Substitutions at the interface of a 94-residue minibinder and a DUF5615 domain-containing protein

The site considered here sets three chemical demands side by side. Tyrosine rings on a helix and the loop after it offer broad, partly nonpolar surface; a neighboring strand offers backbone groups that can pair with a strand from a partner; and lysine and arginine side chains crowd the same area with positive charge. A binder must satisfy all three with one small surface.

The target is a DUF5615 domain-containing protein from an unclassified member of the Bacteroidota. The structures described here, like the changes in binding, are a computational model's predictions, and none of them has been observed in an experiment.

Target sequence: MKFLIDVCLGVLIEKKLSESFNYDFKNIRDIDSQMEDTNILKIAYNEKRIIITSDKDFGELIFKNKMKHHGILLLKFDDLPFNNRVDAIINILKNYNKYLDNNFCVYHNNKLRIKKL

Starting binder sequence, the first parent sequence: QEEEEEEEEERLEQRIRNAIVAIMLRRTGGKGIVINVSRMNRLIRRLAAASRSPGRRAAARRILREFIEEYEEEFEEDQEELLLEELLEFLESQ

A model of the two together, with the target as the first chain:
């Protein structure tokens, strides 16, 4: 599975994910830490990557502006302690990864919303 | 032996989780579904415990009905019964 990790998740989460999984992770921080969301979507679409982000603006780009994607995981967990945020992402990527592909998924308050195509 | 049994249980639990999510998602008719990941984990543990007791079909039905009731706003009453029966048929096939 291939992922594109947005800068907003932070360096420590980027490290935890690469330590926990053998997935193909690409970090926006390594390309351009100031990248606009529309360019993030273009890269992810062209490389067939699922975007992992906490930036709510991706919802508008997908549903209002109808931009193409191969999957988006939107994490609404800024209110959680760091360890709980790590645990949530790891649980999703371990146990629910097959539902991320080509879907718009939102995690908030222990709930994973899976928006089917 | 003990590690082998744990691996088999984890594989079974993941099959059950995947089936529950897939069946629920299909029965939404394309609207999508909300999964409470903590309650899903609790559901899986309860189903595993029930499978080791007499009357496991009746216990599984009770456990699943309690879980499905959390989705009464997302499913009509008749769809809730169809969902329950499909999940029970899956579990009995395992």
């Amino acid at each position: 599975m291939k992922f594109l990790i947005d800068v907003c998740l932070g360096v420590l989460i980027e490290k935890k994910l690469s330590e926990s999984f053998n997935y193909d992770f690409k970090n926006i921080r390594d390309i351009d830490s100031q990248m606009e969301d529309t360019n993030i979507l273009k890269i992810a679409y062209n490389e067939k990557r699922i975007i992992i982000t906490s930036d709510k603006d991706f919802g508008e780009l997908i549903f209002k502006n109808k931009m193409k994607h191969h999957g988006i995981l939107l994490l609404k967990f800024d209110d959680l302690p760091f360890n709980n945020r790590v645990d949530a992402i790891i649980n999703i990527l371990k146990n629910y990864n097959k539902y991320l592909d080509n879907n718009f998924c939102v995690y908030h308050n222990n709930k994973l919303r899976i928006k089917k195509l | 032996q003990e590690e082998e049994e744990e691996e088999e249980e984890e594989r079974l639990e993941q099959r059950i989780r995947n089936a529950i999510v897939a069946i629920m998602l299909r029965r939404t008719g394309g609207k999508g579904i909300v999964i409470n990941v903590s309650r899903m984990n609790r559901l899986i543990r309860r189903l595993a415990a029930a499978s080791r007791s007499p009357g496991r079909r009746a216990a599984a039905r009770r456990i699943l009905r309690e879980f499905i009731e959390e989705y009464e706003e997302e499913f009509e009453e008749d769809q809730e019964e169809l969902l329950l029966e499909e999940l029970l048929e899956f579990l009995e096939s395992q």

On the target, the site comprises the helix around Asn95 and Tyr96, the loop at Lys98 and Tyr99, and the strand from Lys111 to Lys115 with its flanking residues Asn110 and Lys116. The binder meets it with its first helix (Gln14 to Leu25), its first strand (Gly32 to Asn36) and the start of its second helix (Val37 and Ser38). The strand pairs with the target's strand through backbone hydrogen bonds from Ile33 to Ile114 and from Ile35 to Leu112.

The first mutant carries Arg17→His, Val34→Ile and Ser38→Gln. In the parent sequence, Arg17 lies against the target's Asn95 and Tyr96, Val34 covers Lys111 and Arg113, and Ser38 hydrogen-bonds to Asn110. The mutant is predicted to bind more weakly, and the parent sequence stays. His17 gains hydrogen bonds to Tyr96 and to the backbone of Asn95, but the binder's Gln14 loses its own bond to that backbone. Ile34 keeps its predecessor's contacts, while Gln38 touches Asn110 without the hydrogen bond. That loss may contribute, though the three substitutions cannot be separated.

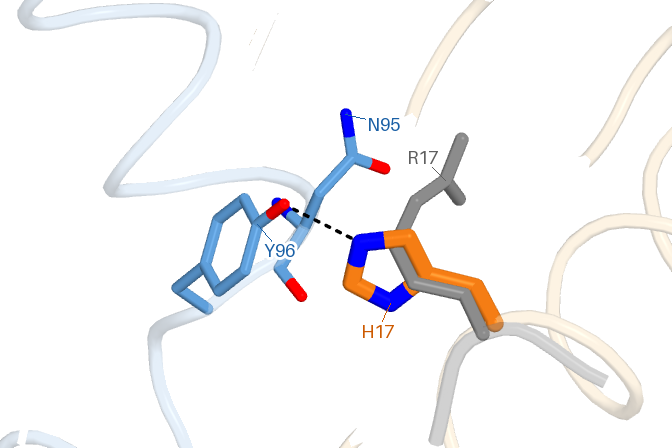
Close-up of Arg17→His near the target's Asn95 and Tyr96, with the old side chain in gray, the new one in orange and the target's residues in blue. Throughout, dashed lines are the polar contacts of just the one model drawn; a bond that most other predictions lack is treated as absent in the text.

The next mutant has a single substitution, Val21→Leu, on the first helix, where Val21 rests on the target's Tyr99. It too is predicted to bind more weakly, and it is not carried forward. Leu21 reaches Tyr96 as well as Tyr99, yet the binder's Leu25 leaves Ile114 and Lys116 and turns to Tyr99. The larger side chain probably disturbs a close fit along this helix.

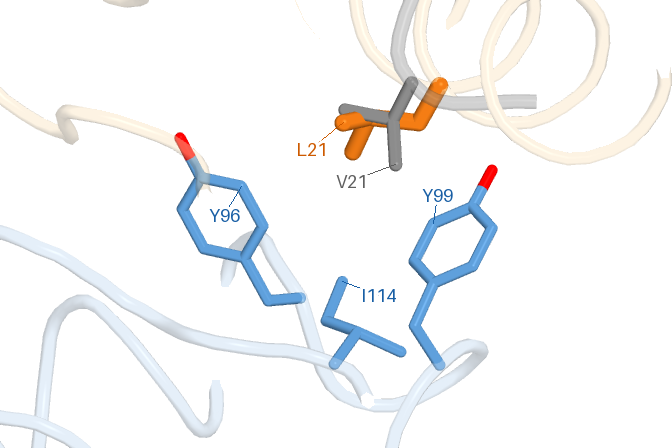
Close-up of Val21→Leu with the target's Tyr96, Tyr99 and Ile114.

Val21→Phe, Ile35→Leu and Met40→Val are then combined. Val21 sits on Tyr99; Ile35 touches Tyr96 and pairs with Leu112 through the backbone; Met40, on the second helix, only grazes Tyr96. Predicted binding is much weaker, and the parent sequence is kept. The model no longer settles on a placement for the altered residues, so no new contacts can be read. Phenylalanine's bulk at position 21 is one possible cause, consistent with the leucine result, but the combination isolates nothing.

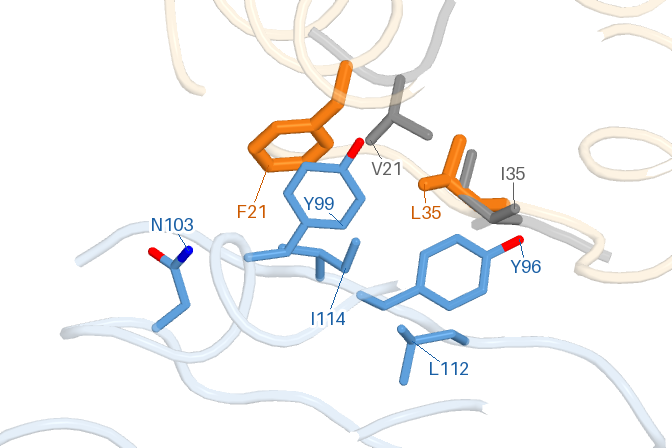
Close-up of Ile35→Leu and Val21→Phe with the target's Tyr96, Tyr99, Asn103, Leu112 and Ile114.

Another mutant combines Arg17→Ile, Leu25→Phe, Gly32→Arg and Met40→Leu. Arg17 covers Asn95 and Tyr96, Leu25 lies on Ile114 and Lys116, Gly32 has slight contact with those same two residues, and Met40 is at the margin of Tyr96. The mutant is predicted to bind far more weakly, so the parent sequence remains. Its interface is not reliably placed. Arg32 would add positive charge beside the target's lysines and arginine, a plausible source of repulsion, although any of the four changes could matter.

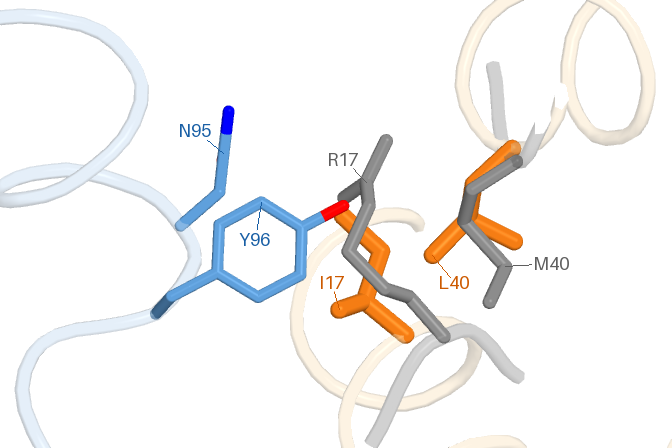
Close-up of Arg17→Ile and Met40→Leu with the target's Asn95 and Tyr96.

Leu25→Asn, Ile33→Leu, Ile35→Val and Val37→Thr alter the nonpolar side of the binder together. Leu25 and Ile33 both touch Ile114, Ile35 touches Tyr96, and Val37 touches Tyr96 and Asn110; Ile33, Ile35 and Val37 also make backbone hydrogen bonds. The mutant is predicted to bind far more weakly and is set aside. The model offers no dependable new contacts. Asparagine and threonine bring polarity to positions that meet nonpolar surface, which may be part of the cost.

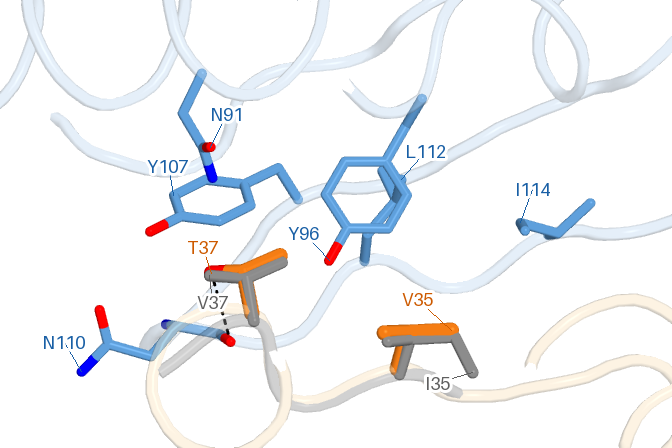
Close-up of Val37→Thr and Ile35→Val with the target's Asn91, Tyr96, Tyr107, Asn110, Leu112 and Ile114.

Arg17→Tyr tests the helix position alone, replacing the arginine that lies along Asn95 and Tyr96. The mutant is predicted to bind much more weakly, and the parent sequence is unchanged. No clear position for Tyr17 emerges. The likely reason is that a tyrosine, like the histidine and isoleucine seen here before it, does not reproduce arginine's long, flexible, charged side chain.

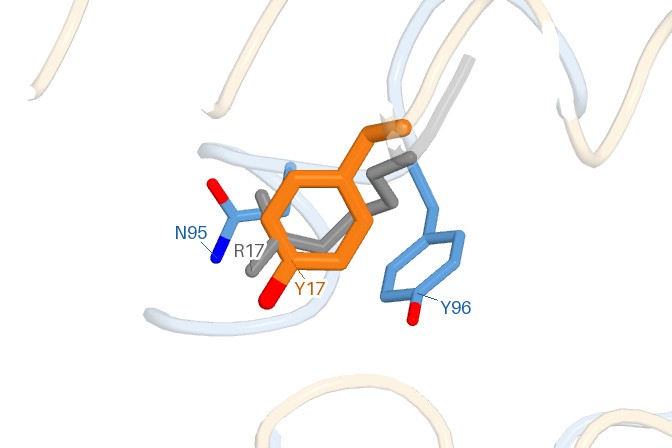
Close-up of Arg17→Tyr with the target's Asn95 and Tyr96.

The following mutant joins Arg17→Gln, Asn18→Gln, Ala22→Val and Ile33→Pro. Arg17 has the contacts already described, the backbone of Asn18 hydrogen-bonds to Tyr99, Ala22 has marginal contact with Tyr99, and Ile33 both touches Ile114 and pairs with it through the backbone. Binding is again predicted to be far weaker, and none of the changes is kept. The new interface cannot be read with any certainty. Proline lacks the backbone N–H of other residues, so Pro33 may well disrupt the strand pairing, but its share is not isolated.

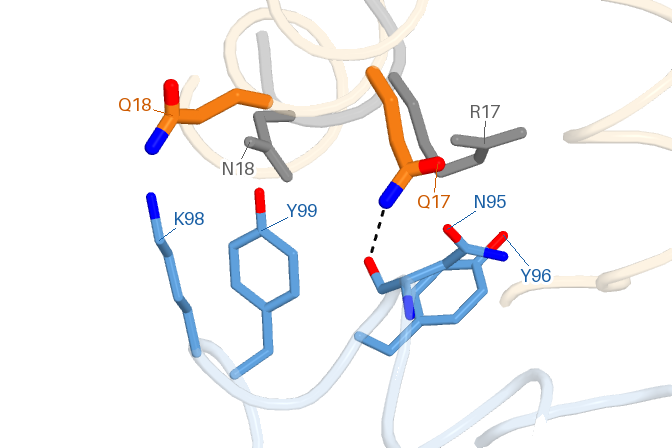
Close-up of Arg17→Gln and Asn18→Gln with the target's Asn95, Tyr96, Lys98 and Tyr99.

Val34→Arg, Asn36→Ile and Met40→Ile come next. Val34 covers Lys111 and Arg113, Asn36 lies at the edge of Asn110 and Lys111, and Met40 is close to Tyr96. This mutant is predicted to bind far more weakly than the parent sequence, which stays in place. The contacts afterward are unresolved. Arg34 would face two residues of its own charge, so repulsion is a reasonable suspicion, with the other two substitutions as possible contributors.

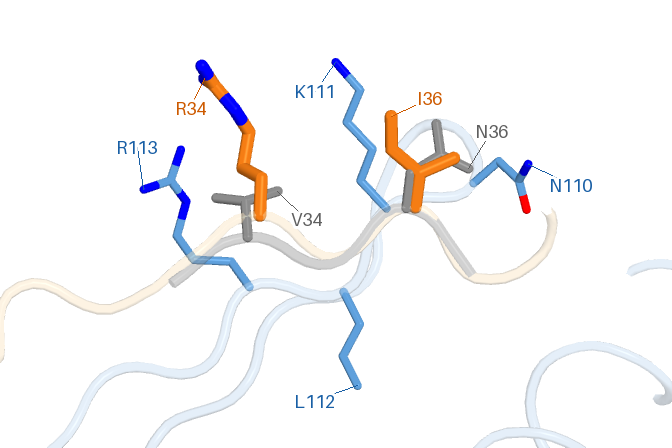
Close-up of Val34→Arg and Asn36→Ile with the target's Asn110, Lys111, Leu112 and Arg113.

In the mutant with Asn18→Asp and Lys31→Leu, the first residue starts with a backbone hydrogen bond to Tyr99 and the second with only light contact to Lys115. Predicted binding is essentially unchanged, and the parent sequence is retained. Asp18 keeps the backbone bond, adds a side-chain hydrogen bond to Tyr99 and forms a salt bridge with Lys98. Leu31 brushes Ile114, Lys115 and Lys116, while Leu25 loses its contacts with Ile114 and Lys116. The gains and losses perhaps offset each other.

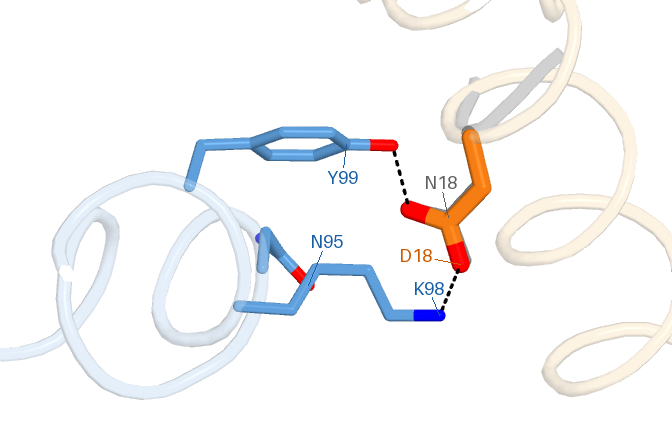
Close-up of Asn18→Asp with the target's Asn95, Lys98 and Tyr99.

Gly30→Ser and Asn36→Leu alter the two ends of the binder's strand region. Gly30, in the loop before the strand, just reaches Lys116, and Asn36 has slight contact with Asn110 and Lys111. Together they are predicted to weaken binding, and the parent sequence stands. Neither new side chain is placed clearly. Leucine gives up asparagine's polarity beside a polar and a charged residue, which may be unfavorable, but Ser30 could equally be responsible.

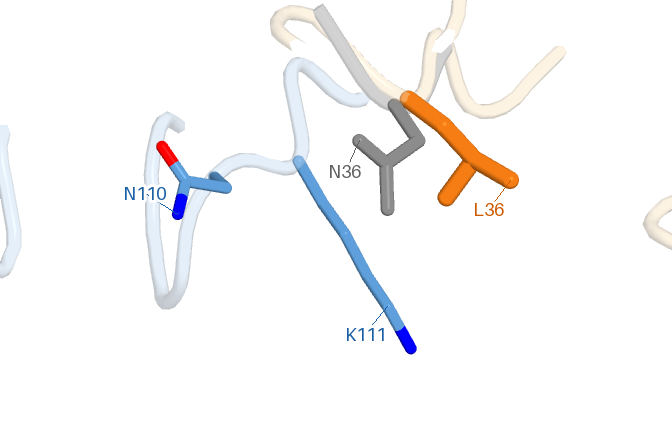
Close-up of Asn36→Leu with the target's Asn110 and Lys111.

Gly32→Glu is a single substitution at the start of the strand, where glycine makes only slight contact with Ile114 and Lys116. This mutant is predicted to bind more tightly and becomes the new parent sequence. Glu32 lies against Arg113 and Lys115 and forms a salt bridge with Arg113; Lys31 gains a backbone hydrogen bond with Lys116, while Leu25 loses contact with Ile114. The probable reason is charge: an acid now faces the target's basic side chains.

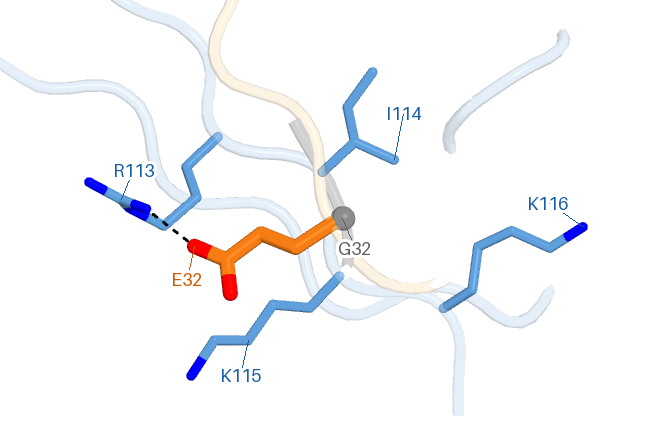
Close-up of Gly32→Glu with the target's Arg113, Ile114, Lys115 and Lys116.

On this parent sequence, Ala22→Gly, Lys31→Gly, Ile35→Val and Val37→Leu are introduced together. Ala22 is at the fringe of Tyr99, Lys31 has its backbone bond to Lys116, Ile35 touches Tyr96 and pairs with Leu112, and Val37 touches Tyr96 and Asn110. The mutant is predicted to bind more tightly, and all four substitutions are carried forward. Leu37 extends its contacts to Tyr107 and Leu112, and Gly22 makes a backbone hydrogen bond to Tyr99. Gly31 and Val35 preserve the earlier contacts, Glu32 adds a salt bridge with Lys115, and Asn36 hydrogen-bonds to Asn110, though Arg17 loses a hydrogen bond to Asn95. Leucine's larger nonpolar surface may help, but no single change can claim the gain.

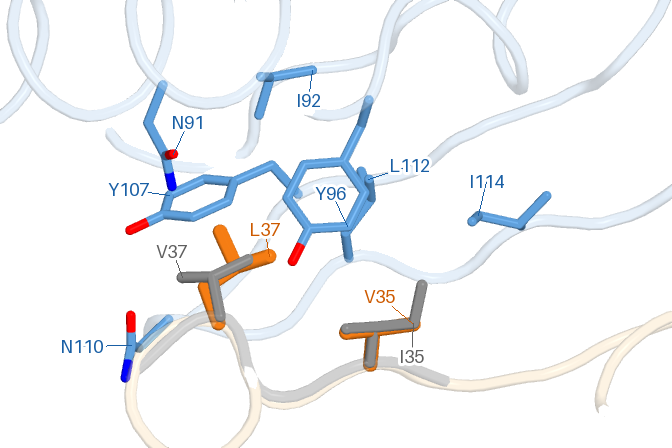
Close-up of Val37→Leu and Ile35→Val with the target's Asn91, Ile92, Tyr96, Tyr107, Asn110, Leu112 and Ile114.

Val34→Glu is then made alone, replacing the valine over Lys111 and Arg113. The mutant is predicted to bind about as tightly as the parent sequence, which is kept. Glu34 forms a salt bridge with Lys111 but loses the contact with Arg113, and these effects may roughly cancel.

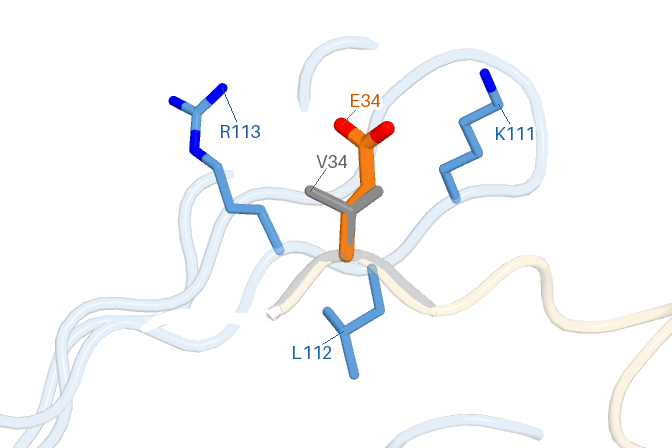
Close-up of Val34→Glu with the target's Lys111, Leu112 and Arg113.

Ala19→Trp and Leu25→Ile both fall on the first helix. Ala19 has no lasting contact with the target, whereas Leu25 lies on Lys116. The pair is predicted to bind more weakly and is not adopted. Trp19 still finds no target contact, Ile25 moves to Tyr99, and Asn18 gains a hydrogen bond to Tyr99 as Gly22 loses its own. The change in shape at position 25 may cost the contact with Lys116, but the effect of the large Trp19 cannot be excluded.

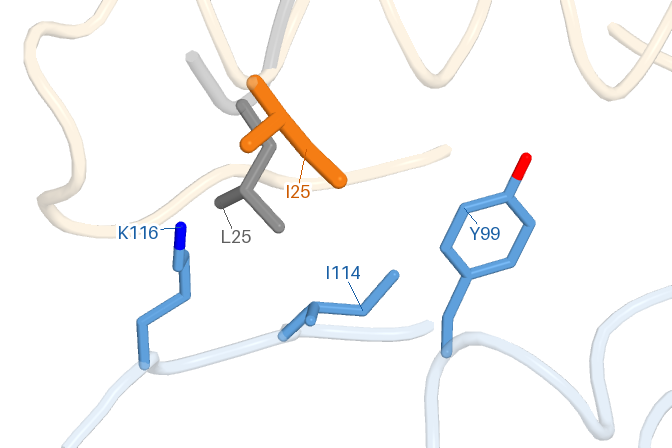
Close-up of Leu25→Ile with the target's Tyr99, Ile114 and Lys116.

Gly29→Pro is next combined with Val34→Glu. Gly29 sits in the loop before the strand without steady target contact, and Val34 again covers Lys111 and Arg113. This mutant is predicted to bind more tightly, and both substitutions enter the parent sequence. Glu34 forms its salt bridge with Lys111, Leu25 regains Ile114, and Asn36 loses its hydrogen bond to Asn110. Because Glu34 alone leaves the prediction level on this same background, the gain appears to depend on Pro29, by itself or together with Glu34. Proline may stiffen the loop, since it touches nothing on the target.

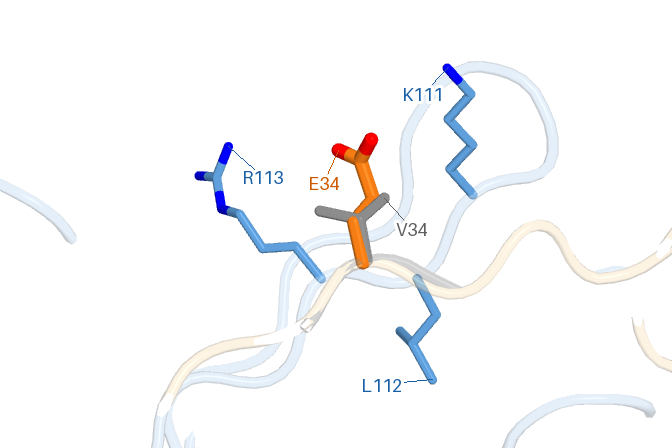
Close-up of Val34→Glu, in the mutant that also carries Gly29→Pro, with the target's Lys111, Leu112 and Arg113.

Val35→Tyr, Gly55→Lys and Glu76→Ser follow. Val35 touches Tyr96 and pairs with Leu112 through the backbone; Gly55 and Glu76 lie in loops away from the target. The mutant is predicted to bind more tightly and replaces the parent sequence. Tyr35 keeps the backbone pairing and lies against Ile114 instead of Tyr96, Leu25 gains a backbone hydrogen bond to Lys116, and Glu34 gives up its salt bridge with Lys111. Tyrosine's larger surface may favor the contact with Ile114, but the distant substitutions could also contribute.

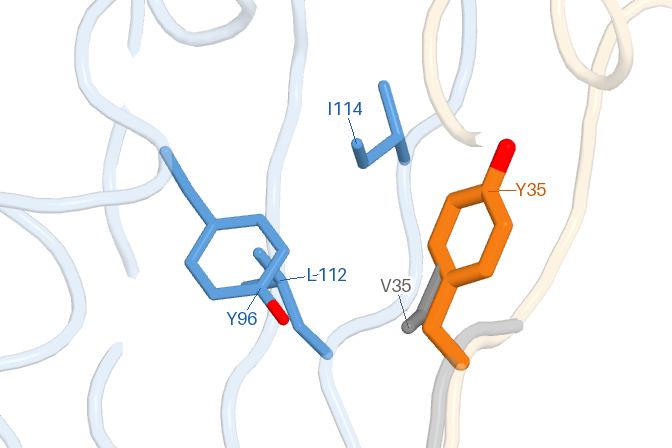
Close-up of Val35→Tyr with the target's Tyr96, Leu112 and Ile114.

Arg27→Leu changes a first-helix residue that has no steady contact with the target. The mutant is predicted to bind far more weakly, and the parent sequence is preserved. Leu27 makes no target contact either. Leu25 gains Tyr99, Ile33 gains Ile114 and Tyr35 gains Tyr96, while Leu25 loses its backbone bond to Lys116. These contacts do not account for so large a drop.

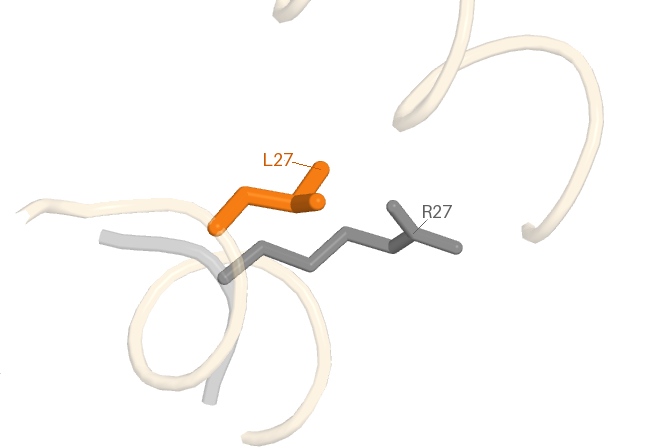
Close-up of Arg27→Leu, with no target residue close enough to be drawn.

The best design overall is therefore the parent sequence that carries Tyr35, Lys55 and Ser76 along with the earlier accepted changes.

Final binder sequence: QEEEEEEEEERLEQRIRNAIVGIMLRRTPGGEIEYNLSRMNRLIRRLAAASRSPKRRAAARRILREFIEEYEEEFSEDQEELLLEELLEFLESQ

It is predicted to bind far more tightly than the starting sequence. It differs by Ala22→Gly, Gly29→Pro, Lys31→Gly, Gly32→Glu, Val34→Glu, Ile35→Tyr, Val37→Leu, Gly55→Lys and Glu76→Ser. In its modelled interface, Glu32 forms salt bridges with Arg113 and Lys115, and Glu34 forms one with Arg113.

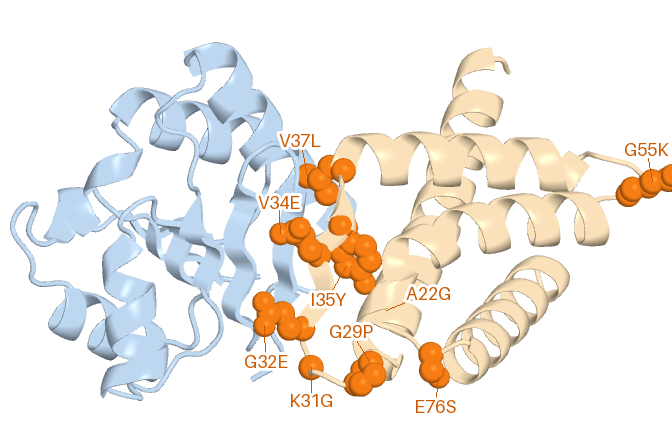
The whole final complex, with the target in pale blue, the binder in pale orange and the side chains that differ from the start as orange spheres.

Taken together, the predictions favor a binder that answers each part of this site in kind. On the strand, an acid at position 32 is the clearest lesson, since glutamate improves predicted binding there by itself; at position 34 glutamate is tolerated alone and accompanies a gain beside Pro29. Arginine at either position appears only in combinations that fare much worse, so added positive charge near Lys111, Arg113 and Lys115 is best avoided. Positions 33 and 35 carry the backbone pairing, and proline at 33 is a poor prospect. Position 35 accepts valine or tyrosine in improved combinations, although valine also occurs in a poor one. Position 37 seems to want a nonpolar side chain, with leucine reaching furthest over Tyr96, Tyr107 and Leu112.

On the first helix, the predictions favor keeping Arg17 against Asn95 and Tyr96, as tyrosine alone is costly and no mutant with histidine, isoleucine or glutamine there does better. Val21 suits the space by Tyr99 better than leucine does. Leu25 is best left alone, since every combination that replaces it is predicted to bind more weakly, though it is never changed in isolation. Arg27 also deserves to be kept, for reasons the contacts do not reveal: a residue need not touch the target to matter to the prediction.